Interviewer: The target is a DUF1857 family protein from Psathyrellaceae.

Target sequence: MSKPSIACSRKVNPEGVPKLSAAQVWKGLTLKARDPVSFIPIAKSSEIIEDLGNTFTRRVVLGDNPPITEVIVQHEGAIIYFESPETGHKVTNILSYDENNELILTYCFANGIPGQKFTDQVPAPEVLNQSAGKSVEKTLEVIRRMVADGTIKEE

Starting binder: SDGPLSEEEREEVLERFEELLEEARELIDEAIEGIGSPNKEIFAKMAEELIDEMEDMFDEFEERLDAGDMTLDEAEAAIARVQLKLYFFLFS

This is the structural model for those sequences.
Amino acid sequence: MSKPSIACSRKVNPEGVPKLSAAQVWKGLTLKARDPVSFIPIAKSSEIIEDLGNTFTRRVVLGDNPPITEVIVQHEGAIIYFESPETGHKVTNILSYDENNELILTYCFANGIPGQKFTDQVPAPEVLNQSAGKSVEKTLEVIRRMVADGTIKEE
Amino acid sequence: SDGPLSEEEREEVLERFEELLEEARELIDEAIEGIGSPNKEIFAKMAEELIDEMEDMFDEFEERLDAGDMTLDEAEAAIARVQLKLYFFLFS
Repeated sequence: MSKPSIACSRKVNPEGVPKLSAAQVWKGLTLKARDPVSFIPIAKSSEIIEDLGNTFTRRVVLGDNPPITEVIVQHEGAIIYFESPETGHKVTNILSYDENNELILTYCFANGIPGQKFTDQVPAPEVLNQSAGKSVEKTLEVIRRMVADGTIKEE
Repeated sequence: SDGPLSEEEREEVLERFEELLEEARELIDEAIEGIGSPNKEIFAKMAEELIDEMEDMFDEFEERLDAGDMTLDEAEAAIARVQLKLYFFLFS
């Protein structure tokens, strides 16, 4: 059983969308980490079961699945680590800049993709990027909405 | 036939893809209906775009099957691509 890893990047500010600052994107990422229900369509509930600030543990119910516990570590402005002790999956969010100082958001999925099982034939990296990259795009669209409606107040 | 798949295999993978699309529409509709947050409209629009994309993928899949231009491995990969897109939209 294969456990592929993939990292997928998208421009935060492609042409034709409202522009986001690094502070706005970071706020959105931290809001998602603490309350995934607003960002994940099938999320039914979430609960912070231990909170040490930049390190916390959440329990999330997605659809009819058993609850998932994740330990989350935030490194202000740059990186959020998510680790599920139950599955061994690791997800990482990275907010960075490209060579032109344009903002890039990257999601990394290590040790397999949650909820997915692969045989000997793992999809090509560009296929995984087209699928997993939808999560990056969806997150950015939600953040743009939250800035526009005043939920995210950072500038 | 001259294609890489038997007629039985072609009918099977076509049925699997169609069933996947029907299930996807139901899961997406249920998930969107259950959203109580102000982000519901964004997800509904994204869901419409995802469904359109998956239907386009099915049309391309069917064209390749009819042309005899698809192996079993390629058919399974195409179905898996749709499953992955559905997963990342709903669960990520």

Designer: Every structure here is predicted, and every effect on binding is a computational judgment of that modelled interface, not a measurement.

Interviewer: Does D73->E/F91->L in the binder weaken or strengthen its association with the target?

Designer: It is predicted to weaken it. Binder E73 keeps the aspartate's hydrogen bond to target Q121, and L91, like the phenylalanine, touches target I42 and L62. Binder F88 loses its backbone hydrogen bond to target S135. Leucine may cover its hydrophobic patch less fully, but either mutation could be responsible.

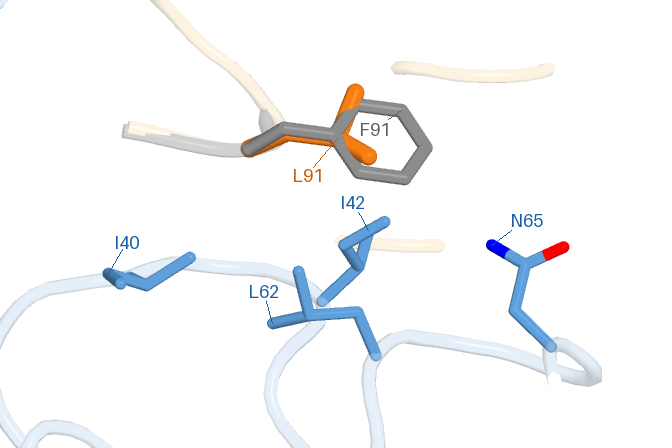
Binder F91->L, with the old side chain gray, the new one orange, and target I40, I42, L62 and N65 blue. Each close-up shows one of several predicted models, with close polar atoms joined by dashes; only those that persist from model to model count as bonds in the text.

Interviewer: Would N39->H/R81->K bind any differently from the starting design?

Designer: Yes, more weakly in the prediction. In the binder's loop, N39 hydrogen-bonds to the backbone of target S38, while histidine rests against target V142 and M146 instead. Neighbouring binder P38 loses its backbone bond to target R145. Binder position 81 meets target V127 either way, so I suspect the loop change.

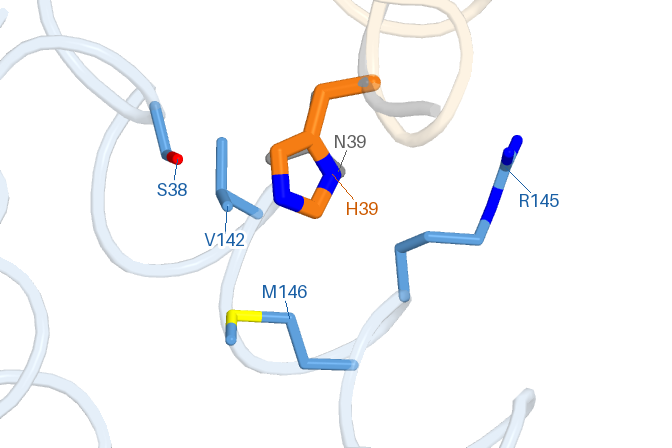
Binder N39->H beside target S38, V142, R145 and M146.

Interviewer: In your view, does K45->R/S92->V push affinity up or down?

Designer: Up, as modelled, so this becomes the current lead. On binder helix 2, R45 forms a salt bridge with target E141, where lysine had no steady partner. At the binder's tip, S92 hydrogen-bonded to target S135 and K138. Valine instead nestles against target Y107 and S135, its backbone bonding to target K32. The charge pairing, the nonpolar packing or both may help.

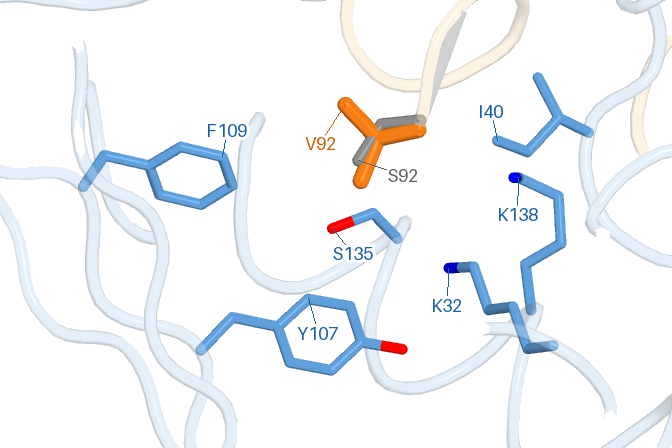
Binder S92->V among target K32, Y107, S135 and K138.

Interviewer: Would F43->Y/R45->H be preferred over the current lead for engaging the target?

Designer: No, the lead is predicted to bind better. Histidine gives up the salt bridge to target E141. Also on helix 2, binder Y43 keeps most of phenylalanine's contacts and bonds to the backbone of target F39, but leaves target S38. That new bond apparently cannot offset the losses.

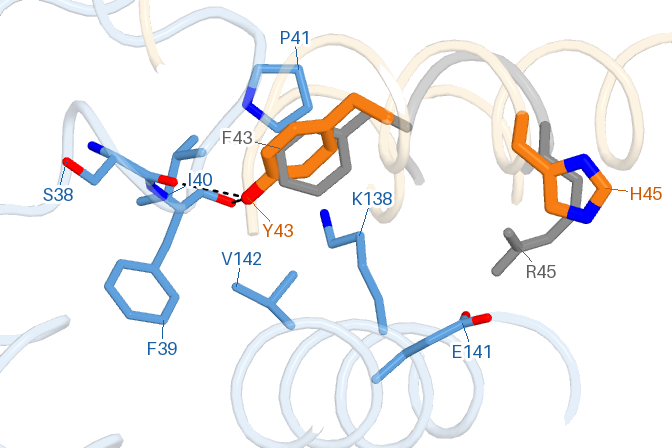
Binder F43->Y/R45->H with target F39, P41, K138, E141 and V142.

Interviewer: Is binding preserved, improved or reduced following L84->A/V92->L?

Designer: Reduced, by the prediction. On binder helix 3, L84 spans target Q116, F118, P123 and L128, whereas alanine reaches only Q116. Binder L92 shifts from target Y107 toward P114, and binder Y87 loses its hydrogen bond to that proline's backbone. One mutation may leave a gap while the other crowds the tip.

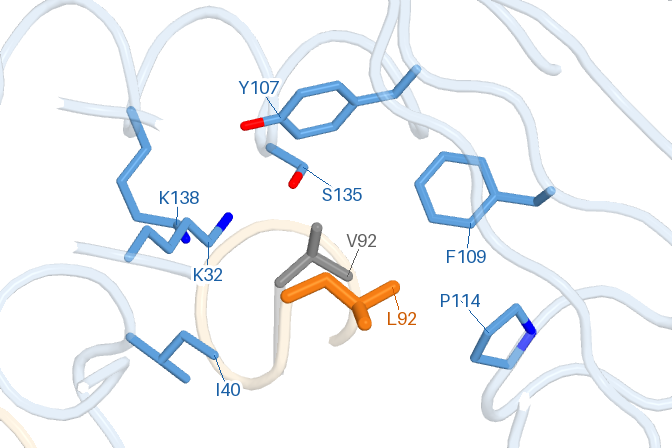
Binder V92->L near target K32, Y107, F109, P114 and S135.

Interviewer: Does R45->Q/Q83->R weaken or strengthen the association?

Designer: It weakens the modelled association. Neutral glutamine loses the pairing with target E141. On binder helix 3, Q83 only grazes target Q116, and arginine there finds no lasting partner, so nothing seems to replace the salt bridge.

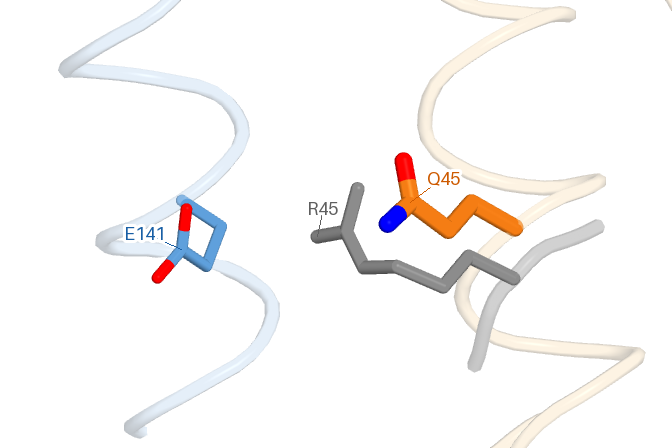
Binder R45->Q opposite target E141.

Interviewer: Would F89->I/L90->V bind any differently from the current lead?

Designer: Yes, it is expected to bind more weakly. Late in helix 3, binder F89 lies against target P41 and K138, while isoleucine's side chain meets target K134 instead. Binder V90 retains leucine's contacts with target I42, but binder F43 loses target S38, F39 and K138. The F89 ring may therefore support neighbouring packing, although β-branched residues also suit helices poorly.

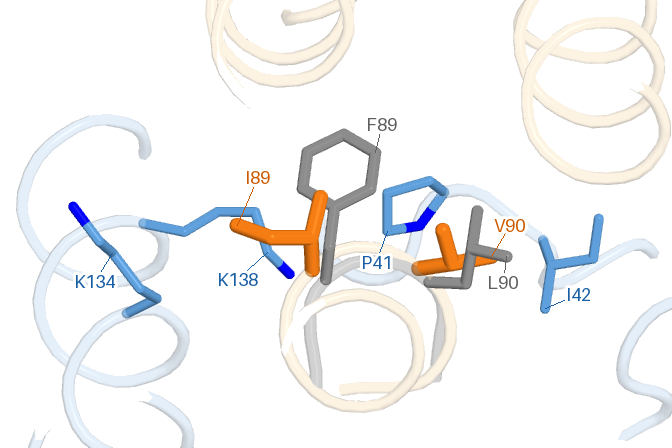
Binder F89->I/L90->V with target P41, I42, K134 and K138.

Interviewer: Which way do you think K85->R/Y87->W pushes affinity?

Designer: Neither way, it seems from the prediction, so the lead stays. On binder helix 3, R85 meets target S131 more fully than lysine does, but brings its positive charge near target K134. Binder W87 still covers target P114 and Q116, without tyrosine's hydrogen bond. Gains and losses may cancel.

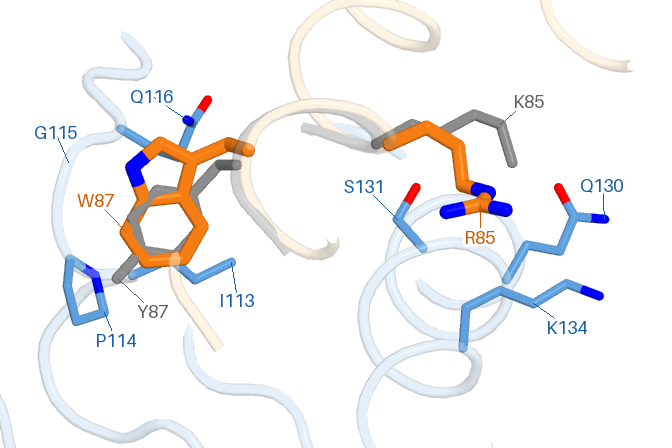
Binder K85->R/Y87->W alongside target P114, Q116, S131 and K134.

Interviewer: Would N39->S/A77->L be preferred over the current lead?

Designer: Yes, it is predicted to bind better, and both mutations carry forward. Binder S39 keeps the bond to the backbone of target S38 and adds one to target R145, though binder P38 loses its own bond there. On helix 3, binder L77 reaches target Q121 and P123, where alanine made no steady contact. A compact polar loop residue and broader helix packing could both contribute.

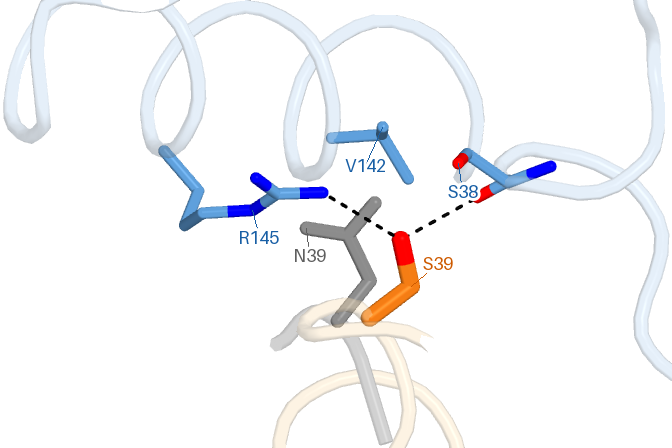
Binder N39->S beside target S38, V142 and R145.

Interviewer: Is binding preserved, improved or reduced after the binder mutations I42->R/E76->V?

Designer: Greatly reduced, as computed. On helix 2, binder I42 rests against target E141 and R145. Arginine reaches toward target M146 and forms a salt bridge with target D149, while binder S39 loses its bonds to target S38 and R145. Binder position 76 has no steady target contact either way, so I infer that arginine disrupts the loop's anchoring.

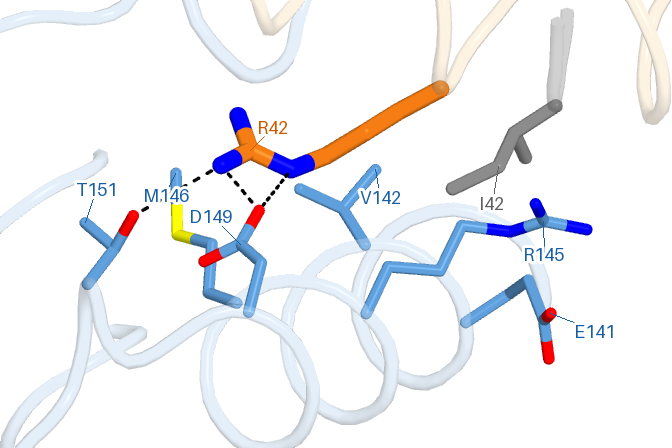
Binder I42->R with target E141, R145, M146 and D149.

Interviewer: Does S37->H/P38->I weaken or strengthen the association?

Designer: It does neither in the prediction, and the lead is unchanged. Binder H37 engages target V37 and S38 more fully than serine, and binder I38 replaces proline's packing against target R145 with a backbone bond. Binder S39 loses its bond to that arginine, so the loop seems merely to trade contacts.

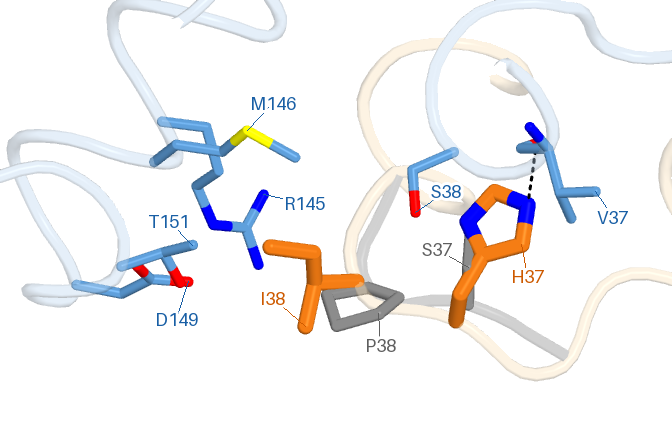
Binder S37->H/P38->I near target V37, S38 and R145.

Interviewer: Would I42->L/A80->Q leave the binder holding the target any differently?

Designer: Yes, more strongly as modelled, making this the current lead. Binder L42 keeps target E141 and exchanges target R145 for V142. On helix 3, where alanine had no steady partner, binder Q80 bonds to the backbone of target K117 and lies against target F118 and P123. This step cannot separate the mutations. Binder R45 loses its salt bridge, so that pairing appears dispensable here.

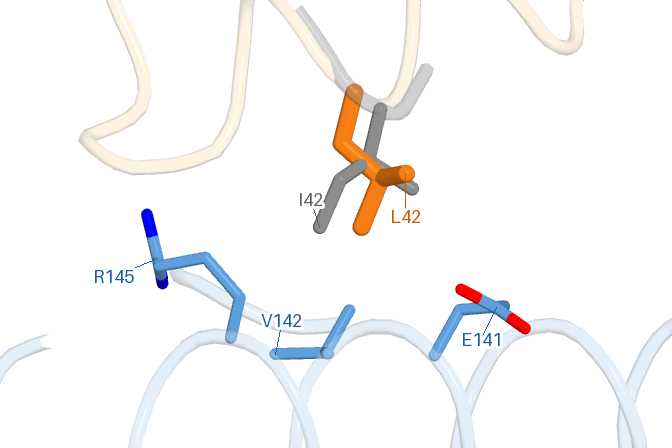
Binder I42->L facing target E141, V142 and R145.

Interviewer: Do you expect I35->A/R81->H to push affinity up or down?

Designer: Down, according to the prediction. On helix 1, binder I35 covers target I42, A43 and K44, and alanine loses all of that. Binder H81 still touches target V127, as arginine does, so the missing hydrophobic bulk is the likelier cause.

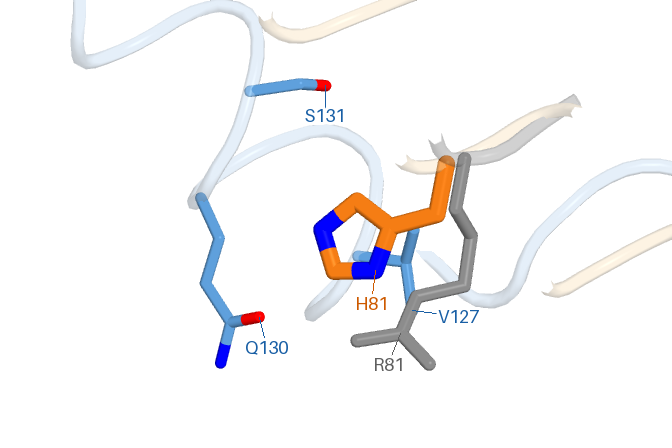
Binder R81->H beside target V127, Q130 and S131.

Interviewer: Would L72->E/K85->M be preferred for engaging the target?

Designer: No, the current lead has the better predicted binding. Binder M85 settles against target S131, which lysine only brushes, and binder position 72 on helix 3 stays off the interface. Farther away, binder E30 loses a salt bridge to target K44. The mutated residues' own contacts don't explain the result.

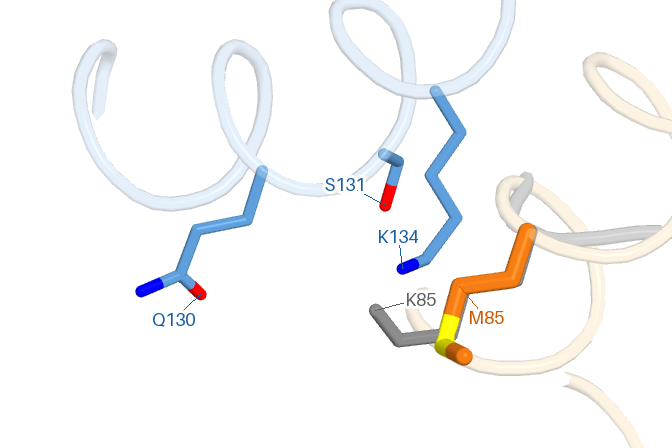
Binder K85->M with target Q130, S131 and K134.

Interviewer: Does E30->Y/A31->Y preserve, improve or reduce binding?

Designer: It reduces predicted binding. On helix 1, binder Y30 loses glutamate's contact with target I42 and its salt bridge to target K44. Binder Y31 keeps target I42 but loses P41, and binder I35 slips off target I42 and K44. The rings may be too bulky for this close approach.

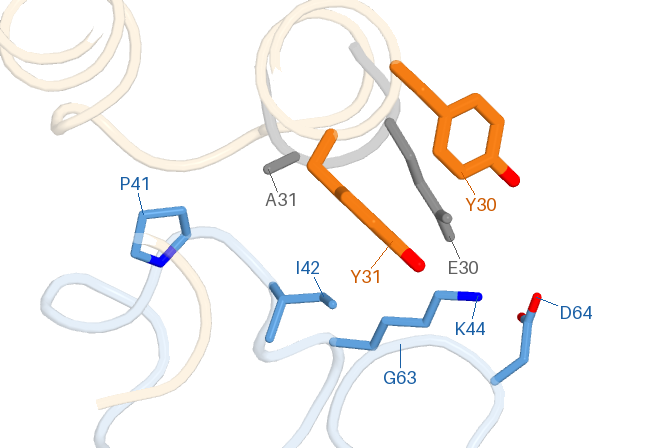
Binder E30->Y/A31->Y near target P41, I42, K44 and D64.

Interviewer: Does L27->M/F91->L weaken or strengthen the association?

Designer: It weakens it in the model. On helix 1, binder M27 loses leucine's faint contact with target I42. Binder L91 retains target I42 and L62, while binder E30 loses its bridge to target K44. Both steps containing F91->L fare worse, suggesting that the ring matters, though neither isolates it.

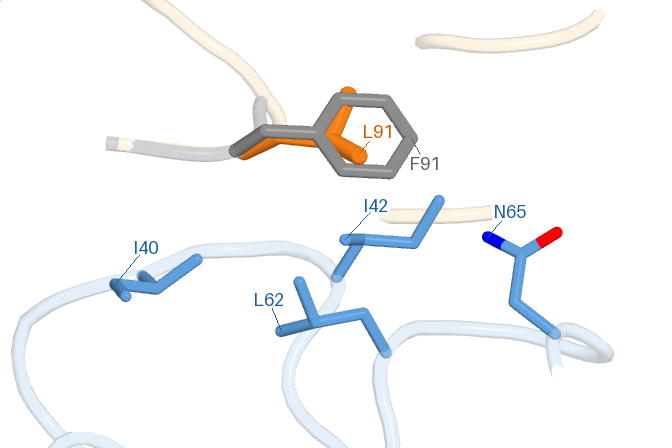
Binder F91->L among target I40, I42, L62 and N65.

Interviewer: Would E30->I/L90->M bind any differently from the current lead?

Designer: No, essentially no differently as predicted, so the lead stands. Binder I30 keeps target I42, shedding both the attraction to target K44 and a likely repulsion from target D64. Binder M90 preserves the backbone pairing with target I42 and adds target P41. These exchanges may balance.

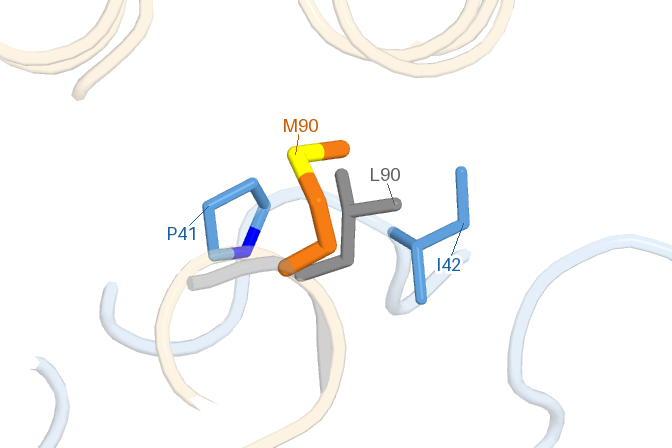
Binder L90->M beside target P41 and I42.

Interviewer: What is your reading of I35->L/Q80->M: affinity up or down?

Designer: Down, as computed. Binder L35 only skims target P41 and A43, losing isoleucine's firmer fit. Binder M80 still meets target F118 and P123 but lacks glutamine's bond to the backbone of target K117. Similar size apparently doesn't replace shape or hydrogen bonding, though their shares are unclear.

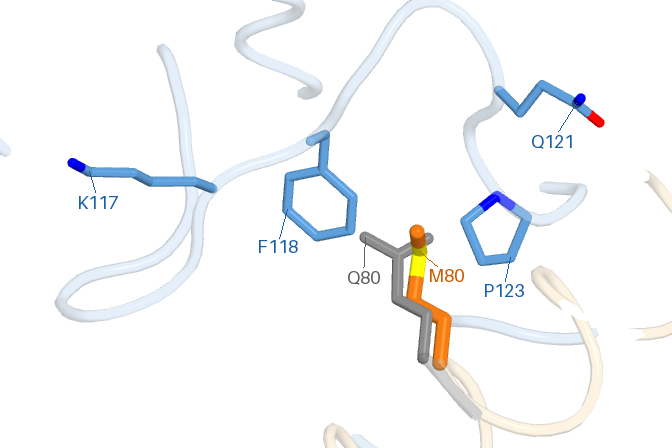
Binder Q80->M with target K117, F118, Q121 and P123.

Interviewer: Which design comes out best overall?

Designer: The one carrying N39->S/I42->L/K45->R/A77->L/A80->Q/S92->V. It is predicted to bind far better than the start, and its interface is modelled with confidence.

Final binder: SDGPLSEEEREEVLERFEELLEEARELIDEAIEGIGSPSKELFARMAEELIDEMEDMFDEFEERLDAGDMTLDEAELAIQRVQLKLYFFLFV

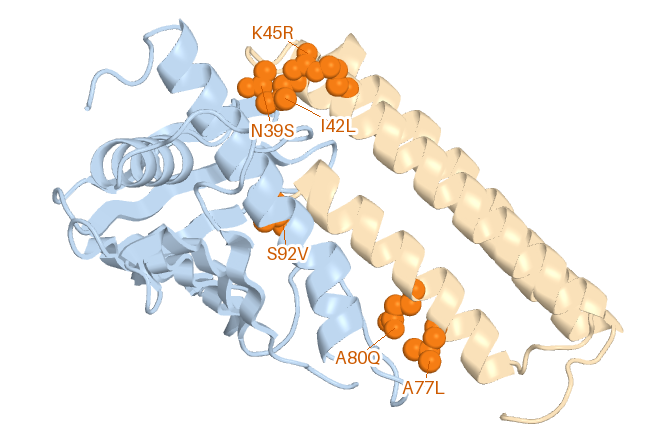
The whole final complex, with the target pale blue, the binder pale orange and side chains that differ from the start as orange spheres.

Interviewer: What does this target want from a binder?

Designer: The predictions favor an aromatic, hydrophobic end to helix 3. Binder Y87 bonds to the backbone of target P114, F88 meets target F109 and I113, F89 meets target P41 and K138, and F91 covers target I42 and L62. Binder position 90 pairs backbones with target I42 and tolerates leucine or methionine, while a compact valine suits position 92. Earlier on that helix, binder L77, Q80 and L84 give reach and hydrogen bonding along the target loop from Q116 to P123.

Elsewhere on the binder, they favor β-branched I35 against target I42 to K44, small polar S39 between target S38 and R145, and hydrophobic L42 and F43 against target V142. Arginine is the favored residue at binder position 45, although its salt bridge doesn't persist.

They argue against shrinking binder positions 35 or 84 to alanine, removing the rings at 89 or 91, crowding 30 and 31 with tyrosines, and especially placing arginine at 42. Because the mutations come in pairs, each single-position preference remains an inference.